# Substitutions in a minibinder against a PC4 domain protein

The starting design is an 84-residue minibinder that meets its target mainly through its second and third helices. The target is a transcriptional coactivator p15 (PC4) C-terminal domain-containing protein from Pteriomorphia. All structures and binding changes here are computed, not measured.

Target sequence: MENARCNIELNNNRFVQAKEWKDQIRIDVREWELKDGKLIPTRKGISLSLNRWKLLTNSFDKLDQALAEQKDHSSHLGENVYSSVQARANCVNIRQYWLPPNETEVVPTRKGITLRPGEYAKLKDVV

Starting binder: DPDIVTYNAAEALGLDDFEFRGGYDAGELRVNRKTRKVELIFRKEDDPGKAERYEFTLKPAESIAEMLDQVDDFLDEIYRRFFQ

Computed backbone of the complex, before any changes:
């Protein structure tokens, strides 16, 4: 939690933090766990450059519509990062994908976070 | 080198988290398609000659999902070491 320029709780030990790294702003959305009285970050999260954050916020209207209509949707946030609605699970996913060796299609990695609608709503309020 | 695929470890591991805690630069995840060796390399900001290197060799996998699980288990282990 140190060196954060802003720190906003979404729910269930999930936080949005704006941090500066090498003169660049990064927006970190991540699940934390409490261990021995200290909050420790987990790998369930993702750090977004400011450009990718802007692409995510630009996709909010389409993500909202997909949730309301219970339809799948996916928005590319640059490189192999995507935001998506998984209608069956009723959630918003922000996740790193990767192209395995000798393959032609990207697959999801464990680096990412899946937000319940209420958590997603709080993420939008950070804008 | 056509046998080596390099990924930005910052995106895969949340290297920004490592950088915020430990003062390391963005790292590299290298996968050698021929030898199946996977390397993760982090370099210190104030001493680039000093680096943390981790490696393992992928076991044969029957599916992409099995291969990804091996890589993810490796990455989870390294992440835990940095937050221990």
């Amino acid at each position: 939690m140190e060196n954060a320029r802003c720190n906003i709780e979404l729910n269930n030990n999930r936080f949005v933090q704006a941090k500066e790294w090498k003169d660049q702003i990064r927006i970190d959305v991540r699940e934390w766990e409490l261990k021995d009285g200290k909050l420790i970050p987990t790998r369930k999260g993702i750090s977004l450059s400011l450009n990718r954050w802007k692409l995510l916020t630009n996709s909010f209207d389409k993500l909202d519509q997909a949730l309301a209509e219970q339809k799948d949707h996916s928005s590319h946030l640059g490189e192999n990062v995507y935001s998506s609605v998984q209608a069956r699970a009723n959630c918003v996913n922000i996740r790193q994908y990767w192209l395995p060796p000798n393959e032609t299609e990207v697959v999801p990695t464990r680096k990412g976070i899946t937000l319940r609608p209420g958590e997603y709503a709080k993420l939008k309020d950070v804008v | 080198d056509p046998d080596i695929v390099t990924y930005n470890a910052a995106e895969a591991l949340g290297l920004d988290d490592f950088e915020f805690r430990g003062g390391y630069d963005a790292g590299e995840l290298r996968v050698n398609r021929k030898t199946r060796k996977v390397e993760l390399i982090f370099r210190k900001e104030d001493d680039p000659g000093k680096a943390e290197r981790y490696e393992f060799t992928l076991k044969p996998a029957e599916s992409i999902a099995e291969m990804l699980d091996q890589v993810d288990d490796f990455l989870d282990e390294i992440y835990r070491r940095f937050f221990q």

The binder's second helix lies against the target's strands, where Glu19 and Phe20 touch target Trp21, and Asp16 and Asp17 pair with target Arg26 and Arg30. On its third helix, Asp69, Asp72, Asp73 and Asp76 face target Arg43 and Arg110, while Ile64, Met67, Leu68 and Val71 cover the loop around target Trp98.

Each round makes substitutions in the best binder so far, called the reference.

## Round 1: glutamate 19 to alanine

The predicted interaction loses strength against the reference. Binder Glu19 rests against target Trp21, and alanine may be too short to cover that ring in this design. The variant cannot be placed reliably and is dropped.

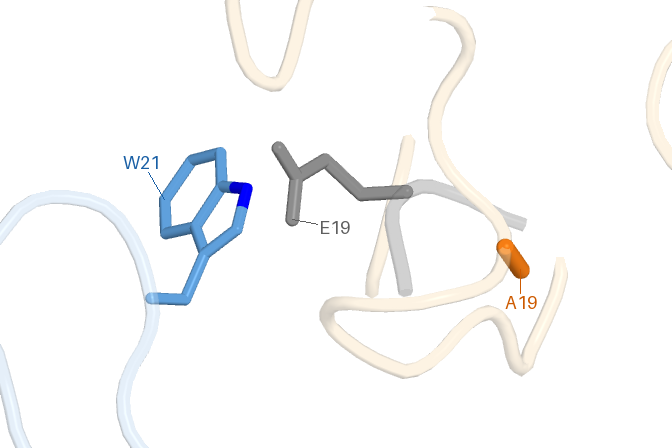
Glutamate 19 to alanine beside target Trp21, with the old side chain gray, the new one orange and target residues blue. Only one of the repeated predictions is pictured each time, with dashes for its possible hydrogen bonds; the text goes by what most predictions agree on, which may be fewer bonds.

## Round 2: phenylalanine 83 to tyrosine

This change seems to hurt predicted binding, so the reference stands. Binder Phe83, late in the third helix, lies against target Pro41. An added hydroxyl may suit that nonpolar contact poorly, though the tyrosine's position is uncertain.

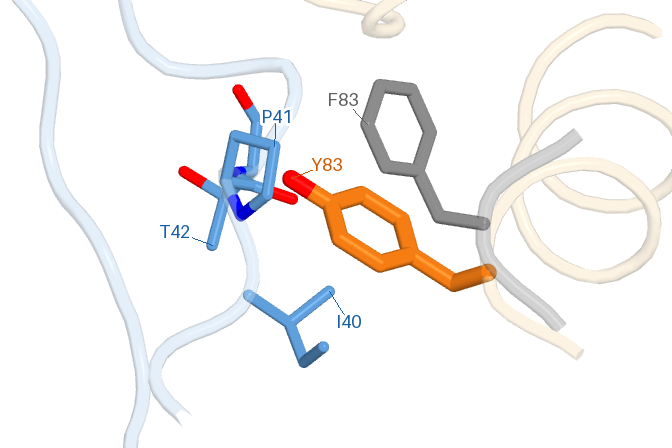
Phenylalanine 83 to tyrosine, overlaid on the earlier pose near target Ile40, Pro41 and Thr42.

## Round 3: glutamate 11 to lysine, glycine 14 to serine, leucine 75 to phenylalanine

Computed binding decreases, and the set is dropped. In the reference, Glu11 pairs with target Arg52, Gly14 grazes target Arg30 and Lys111, and Leu75 leans on target Arg43. Reversed charge or added bulk could be responsible, but no dependable structure distinguishes them.

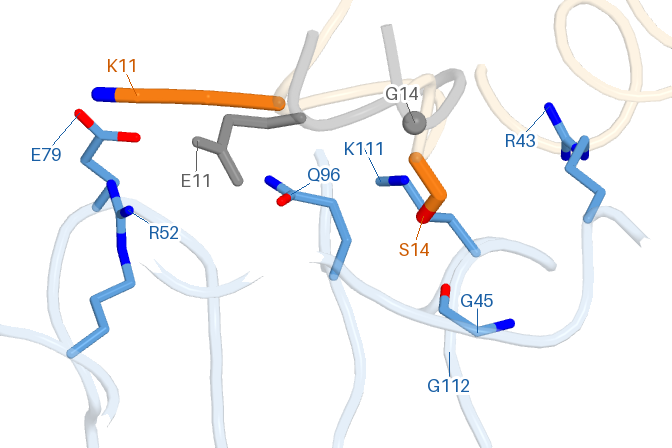
Glutamate 11 to lysine and glycine 14 to serine, overlaid on the earlier pose near target Arg43, Arg52 and Lys111.

## Round 4: aspartate 16 to tryptophan, aspartate 69 to glutamate, phenylalanine 83 to methionine

The modelled interaction is weaker than that of the reference, which stays. Tryptophan cannot reproduce binder Asp16's salt bridge to target Arg26. Glutamate keeps the charge facing target Arg110, while methionine removes the ring beside target Pro41. The new contacts are unresolved.

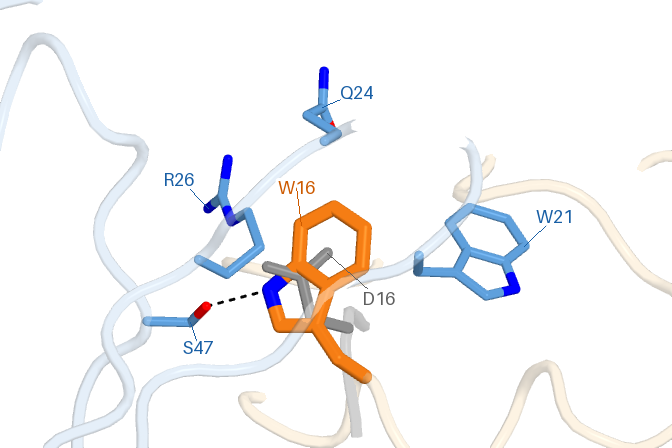
Aspartate 16 to tryptophan near target Trp21, Arg26 and Ser47.

## Round 5: alanine 26 to glycine, aspartate 73 to asparagine, phenylalanine 83 to glutamate

These changes appear to hurt predicted binding and are discarded. Binder Ala26 has no steady target contact, but the other substitutions neutralize a partner of target Arg110 and put charge where a ring meets target Pro41. Either could cost binding, although the variant's placement is unclear.

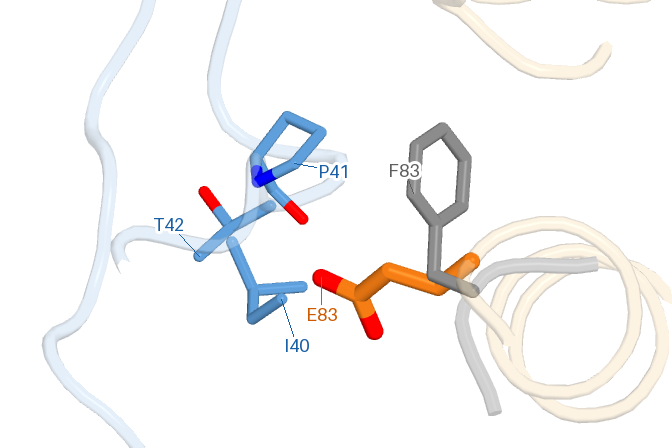
Phenylalanine 83 to glutamate, overlaid on the earlier pose near target Ile40 and Pro41.

## Round 6: glutamate 11 to glutamine, glutamate 19 to leucine, phenylalanine 20 to aspartate

Predicted binding falls, leaving the reference unchanged. Binder Phe20 covers target Lys19 and Trp21, a job a small acid probably does poorly. Glutamine also gives up the charge that pairs with target Arg52. No trustworthy pose shows how leucine fares beside target Trp21.

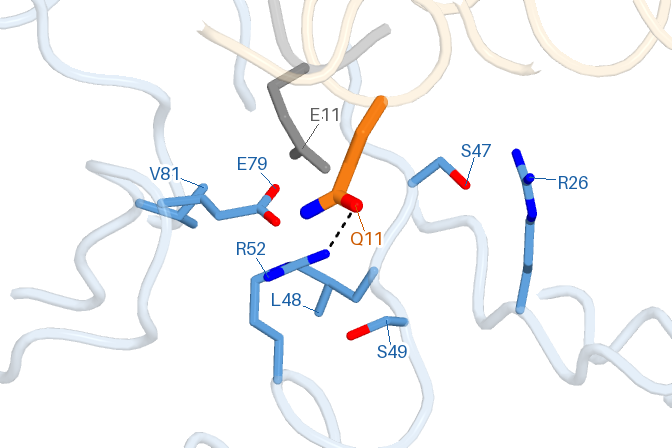
Glutamate 11 to glutamine near target Arg52 and Glu79.

## Round 7: glutamate 11 to isoleucine, phenylalanine 20 to tyrosine, isoleucine 64 to leucine

The computed interaction loses strength, and the variant is set aside without a settled pose. The substitutions facing target Trp21 and Pro100 are conservative, whereas binder Ile11 cannot form a salt bridge with target Arg52. Their effects cannot be separated.

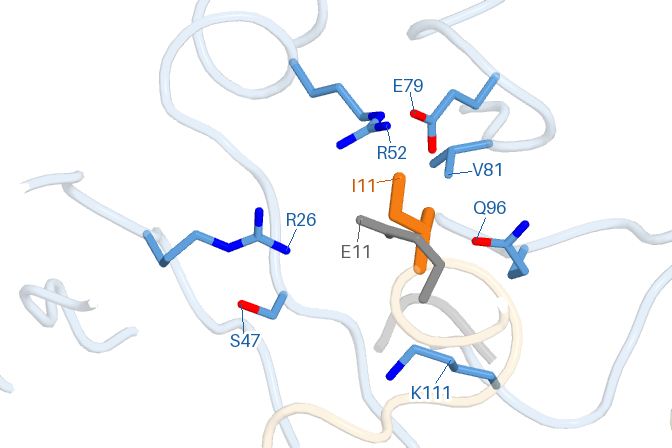
Glutamate 11 to isoleucine, overlaid on the earlier pose near target Arg52, Glu79 and Lys111.

## Round 8: tyrosine 7 to tryptophan, glutamate 11 to glutamine, methionine 67 to tyrosine

This combination seems to hurt modelled binding and is not kept. Binder Tyr7 and Met67 fit against the target loop from Trp98 to Pro101. Larger rings might crowd it, but the geometry is uncertain and binder position 11 also loses its charge.

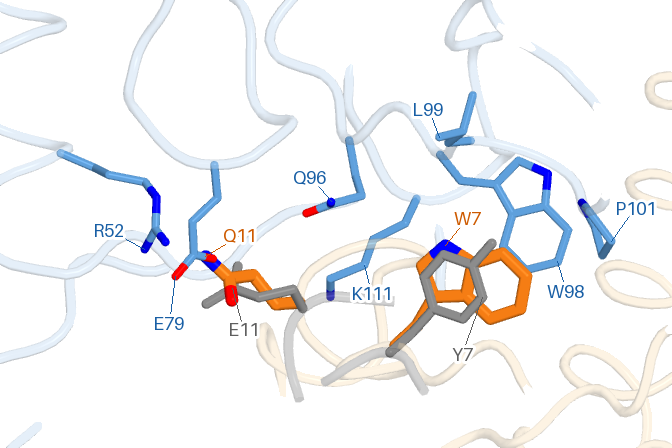
Glutamate 11 to glutamine and tyrosine 7 to tryptophan, overlaid on the earlier pose near target Arg52 and Trp98.

## Round 9: phenylalanine 20 to glutamate, aspartate 76 to phenylalanine, tyrosine 79 to tryptophan

Expected binding decreases, so the reference holds. The binder gives up a ring against target Trp21 and an acid bridging target Arg43 and Arg110, while enlarging the ring beside target Thr42. The first two are plausible costs, but no reliable structure confirms this.

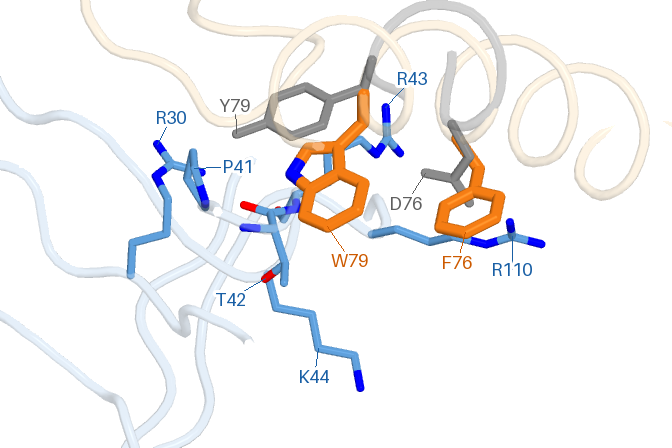
Tyrosine 79 to tryptophan and aspartate 76 to phenylalanine, overlaid on the earlier pose near target Thr42, Arg43 and Arg110.

## Round 10: phenylalanine 20 to methionine, aspartate 72 to asparagine, tyrosine 79 to tryptophan

The predicted interaction gains strength, and this variant becomes the reference. Binder Met20 retains contact with target Trp21. Binder Asn72 trades salt bridges for hydrogen bonds to target Arg43, still resting against Arg110. Binder Trp79 spreads across target Pro41, Thr42 and Arg43 and hydrogen-bonds to the Pro41 backbone.

Elsewhere, binder Asp16 gains a salt bridge to target Lys111, and binder Glu11 leaves both target Arg52 and the like-charged Glu79. Broader packing may help, but the credit belongs to the set.

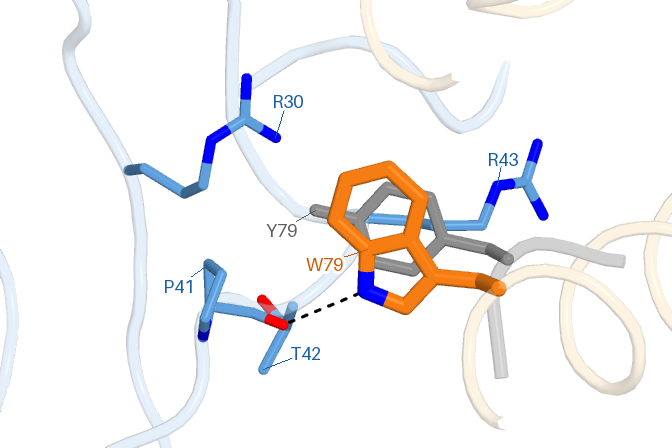
Tyrosine 79 to tryptophan near target Pro41, Thr42 and Arg43.

## Round 11: tryptophan 79 to arginine

The substitution seems to hurt predicted binding, so tryptophan stays. Arginine removes the broad ring covering target Pro41 through Arg43 and may be repelled by that positive neighborhood. Where it settles is unclear.

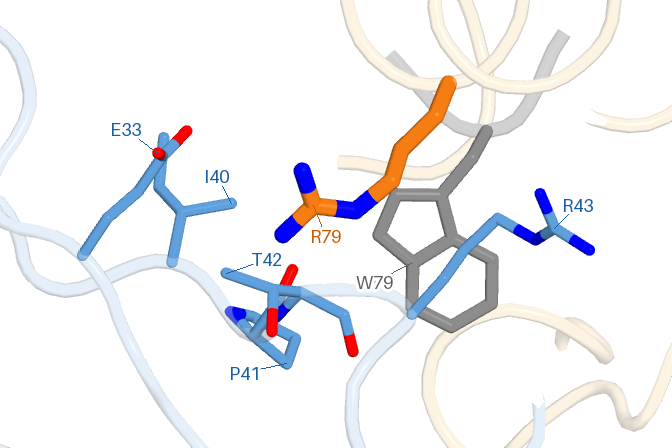
Tryptophan 79 to arginine, overlaid on the earlier pose near target Pro41 and Arg43.

## Round 12: glycine 14 to aspartate, aspartate 17 to serine, aspartate 76 to tryptophan

Computed binding drops sharply, and the set is discarded. In the reference, Asp17 pairs with target Arg30, and Asp76 with target Arg43 and Arg110. A new acid in the binder's loop apparently cannot compensate for removing both, though the contacts are unresolved.

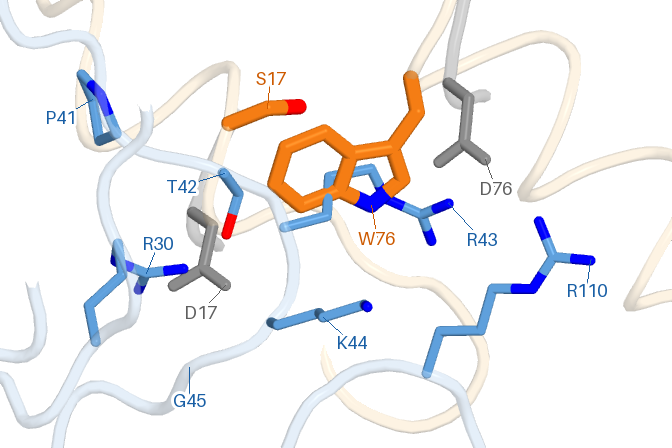
Aspartate 76 to tryptophan and aspartate 17 to serine, overlaid on the earlier pose near target Arg30, Arg43 and Arg110.

## Round 13: aspartate 76 to phenylalanine

The modelled interaction is far weaker than that of the reference, so aspartate stays. Although the variant has no dependable pose, this substitution isolates binder Asp76. Its salt bridges to target Arg43 and Arg110 probably supply something an uncharged, bulky ring cannot.

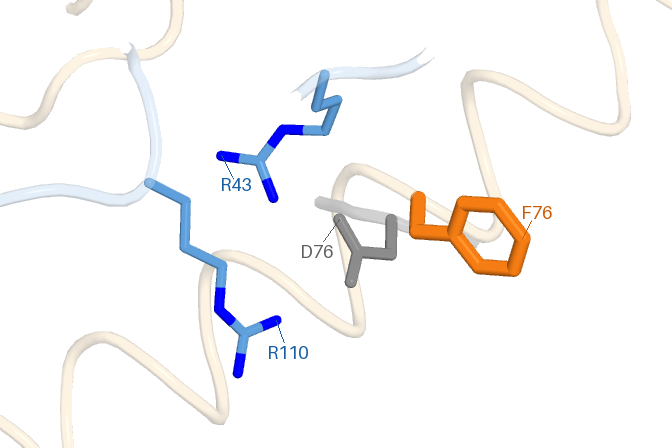
Aspartate 76 to phenylalanine, overlaid on the earlier pose near target Arg43 and Arg110.

## Round 14: aspartate 25 to serine, leucine 75 to alanine

The pair seems to help predicted binding and is carried forward. Binder Ser25 loses a backbone hydrogen bond with target Lys22, and binder Ala75 only brushes target Arg43.

However, the pose shifts: binder Leu15 now meets target Arg43, and binder Asp17 reaches target Ile46 and the Ser47 backbone. This seating may outweigh contacts lost with target Arg26, Trp21 and the Pro41 backbone.

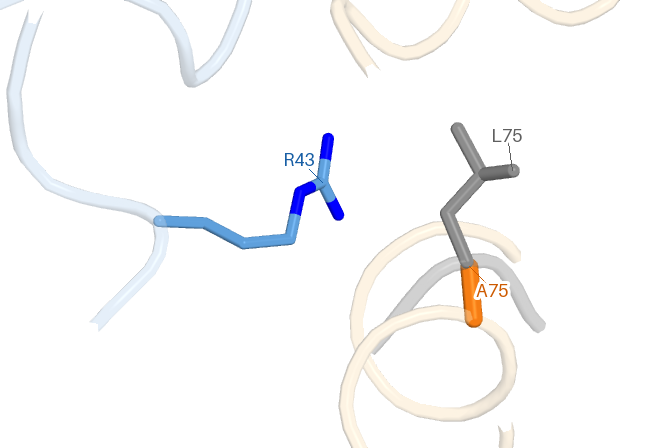
Leucine 75 to alanine beside target Arg43.

## Round 15: arginine 21 to tyrosine

Predicted binding increases, giving a new reference. Binder Arg21, on the second helix, has no stable target partner. Tyrosine fits against target Asp28, Arg30, Trp32 and Pro41 and hydrogen-bonds to Lys19 and Asp28. A ring with a polar tip seems well suited to this mixed surface. Binder Met20 also regains target Trp21.

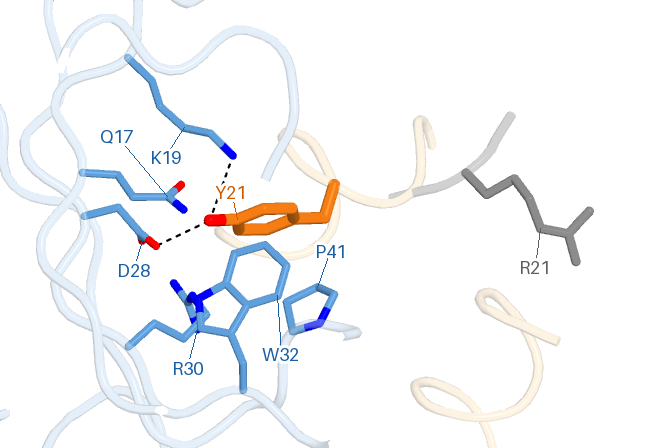
Arginine 21 to tyrosine, with the old binder overlaid on the new pose, near target Lys19, Asp28, Arg30 and Trp32.

## Round 16: aspartate 73 to tyrosine, alanine 75 to aspartate, aspartate 76 to glutamine

The computed interaction loses much of its strength, and the reference stands. Binder Asp73 and Asp76 both pair with target Arg110, and Asp76 also with target Arg43. An acid at neighboring position 75 apparently cannot replace them, though the variant's arrangement is uncertain.

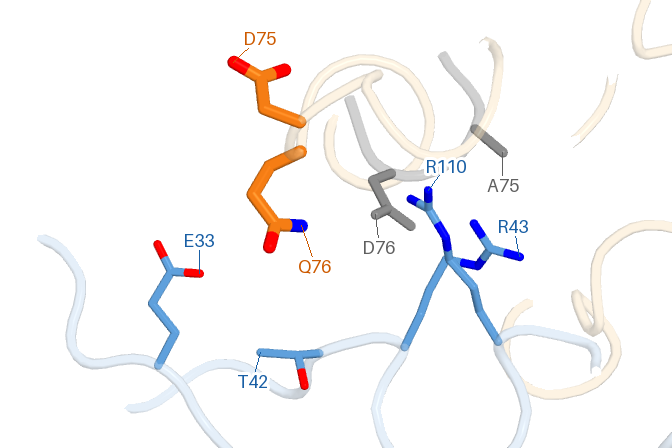
Aspartate 76 to glutamine and alanine 75 to aspartate, overlaid on the earlier pose near target Arg43 and Arg110.

## Round 17: phenylalanine 83 to leucine

This change seems to do essentially nothing to predicted binding and is not adopted. Leucine touches target Ile40 and Pro41 as phenylalanine does, suggesting that this nonpolar contact does not require a ring.

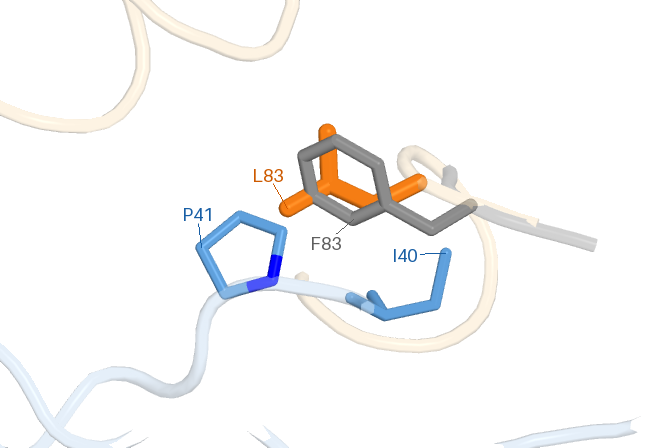
Phenylalanine 83 to leucine beside target Ile40 and Pro41.

## Round 18: leucine 13 to aspartate, arginine 80 to glutamine, phenylalanine 83 to leucine

Modelled binding falls steeply, and the set is dropped. Binder Asp13 keeps a backbone hydrogen bond with target Arg43, Gln80 gains a hydrogen bond to target Lys35, and Leu83 preserves its packing. These local contacts do not explain the fall. Losses elsewhere, between binder Leu15 and target Arg43 and between binder Ala10 and target Gln96, may contribute.

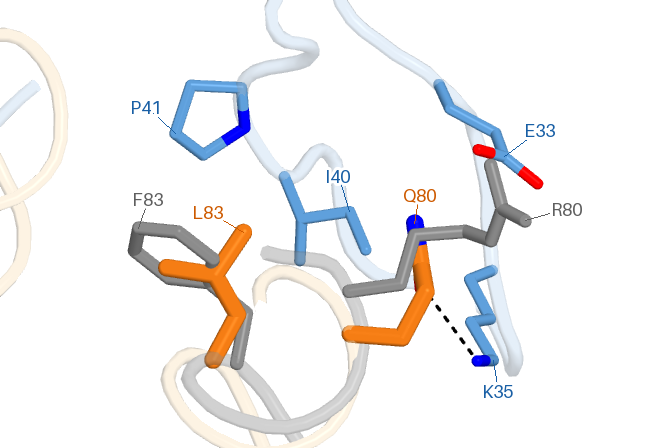
Phenylalanine 83 to leucine and arginine 80 to glutamine near target Lys35, Ile40 and Pro41.

## Round 19: aspartate 16 to serine, glutamate 19 to alanine, phenylalanine 83 to leucine

The predicted interaction gains strength over the reference, and all three substitutions are kept. Binder Ser16 replaces a salt bridge to target Lys111 with a hydrogen bond. Binder Ala19 gives up a salt bridge to target Lys22 and only skims Trp21, while binder Leu83 still meets target Ile40 and Pro41.

Binder Asp17 gains packing against target Arg30, but the contacts explain little else. Alanine 19 fares worse alone in round 1, so its effect may depend on the surrounding design.

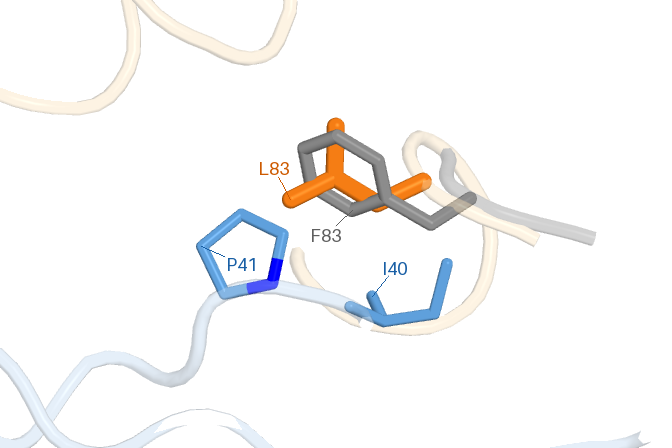
Phenylalanine 83 to leucine next to target Ile40 and Pro41.

## The final design

The round 19 variant is the best overall, with a confidently modelled interface and far better predicted binding than the start. It carries Ser16, Ala19, Met20, Tyr21, Ser25, Asn72, Ala75, Trp79 and Leu83.

Final binder: DPDIVTYNAAEALGLSDFAMYGGYSAGELRVNRKTRKVELIFRKEDDPGKAERYEFTLKPAESIAEMLDQVNDFADEIWRRFLQ

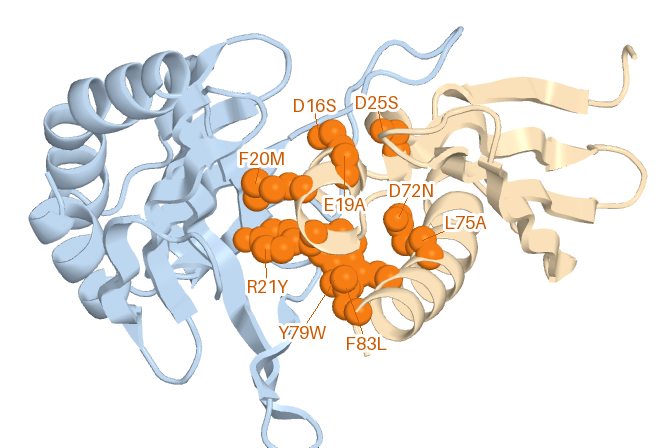
The final complex, with the target pale blue, the binder pale orange and side chains that differ from the start as orange spheres.

## What this target wants from a binder

The predictions favor acids facing target Arg43 and Arg110, most clearly binder Asp76, accompanied by Asp69, Asp73 and a hydrogen-bonding Asn72. On the second helix, they favor Tyr21 against the mixed surface around target Asp28 and Trp32, with binder Asp17 pairing with target Arg30 and Lys111.

Nonpolar packing completes the favored interface. Binder Met20 covers target Trp21, binder Tyr7, Ile64 and Leu68 surround target Trp98, and binder Trp79 and Leu83 line target Ile40 through Arg43. The small residues at binder positions 16, 19, 25 and 75 are supported only in combination.

The predictions argue against replacing binder Asp76 with a ring, putting arginine at 79 or, at least in the starting design, putting tyrosine at 83. Less certainly, since other substitutions accompany them, they also disfavor acids at binder positions 13, 20 and 83.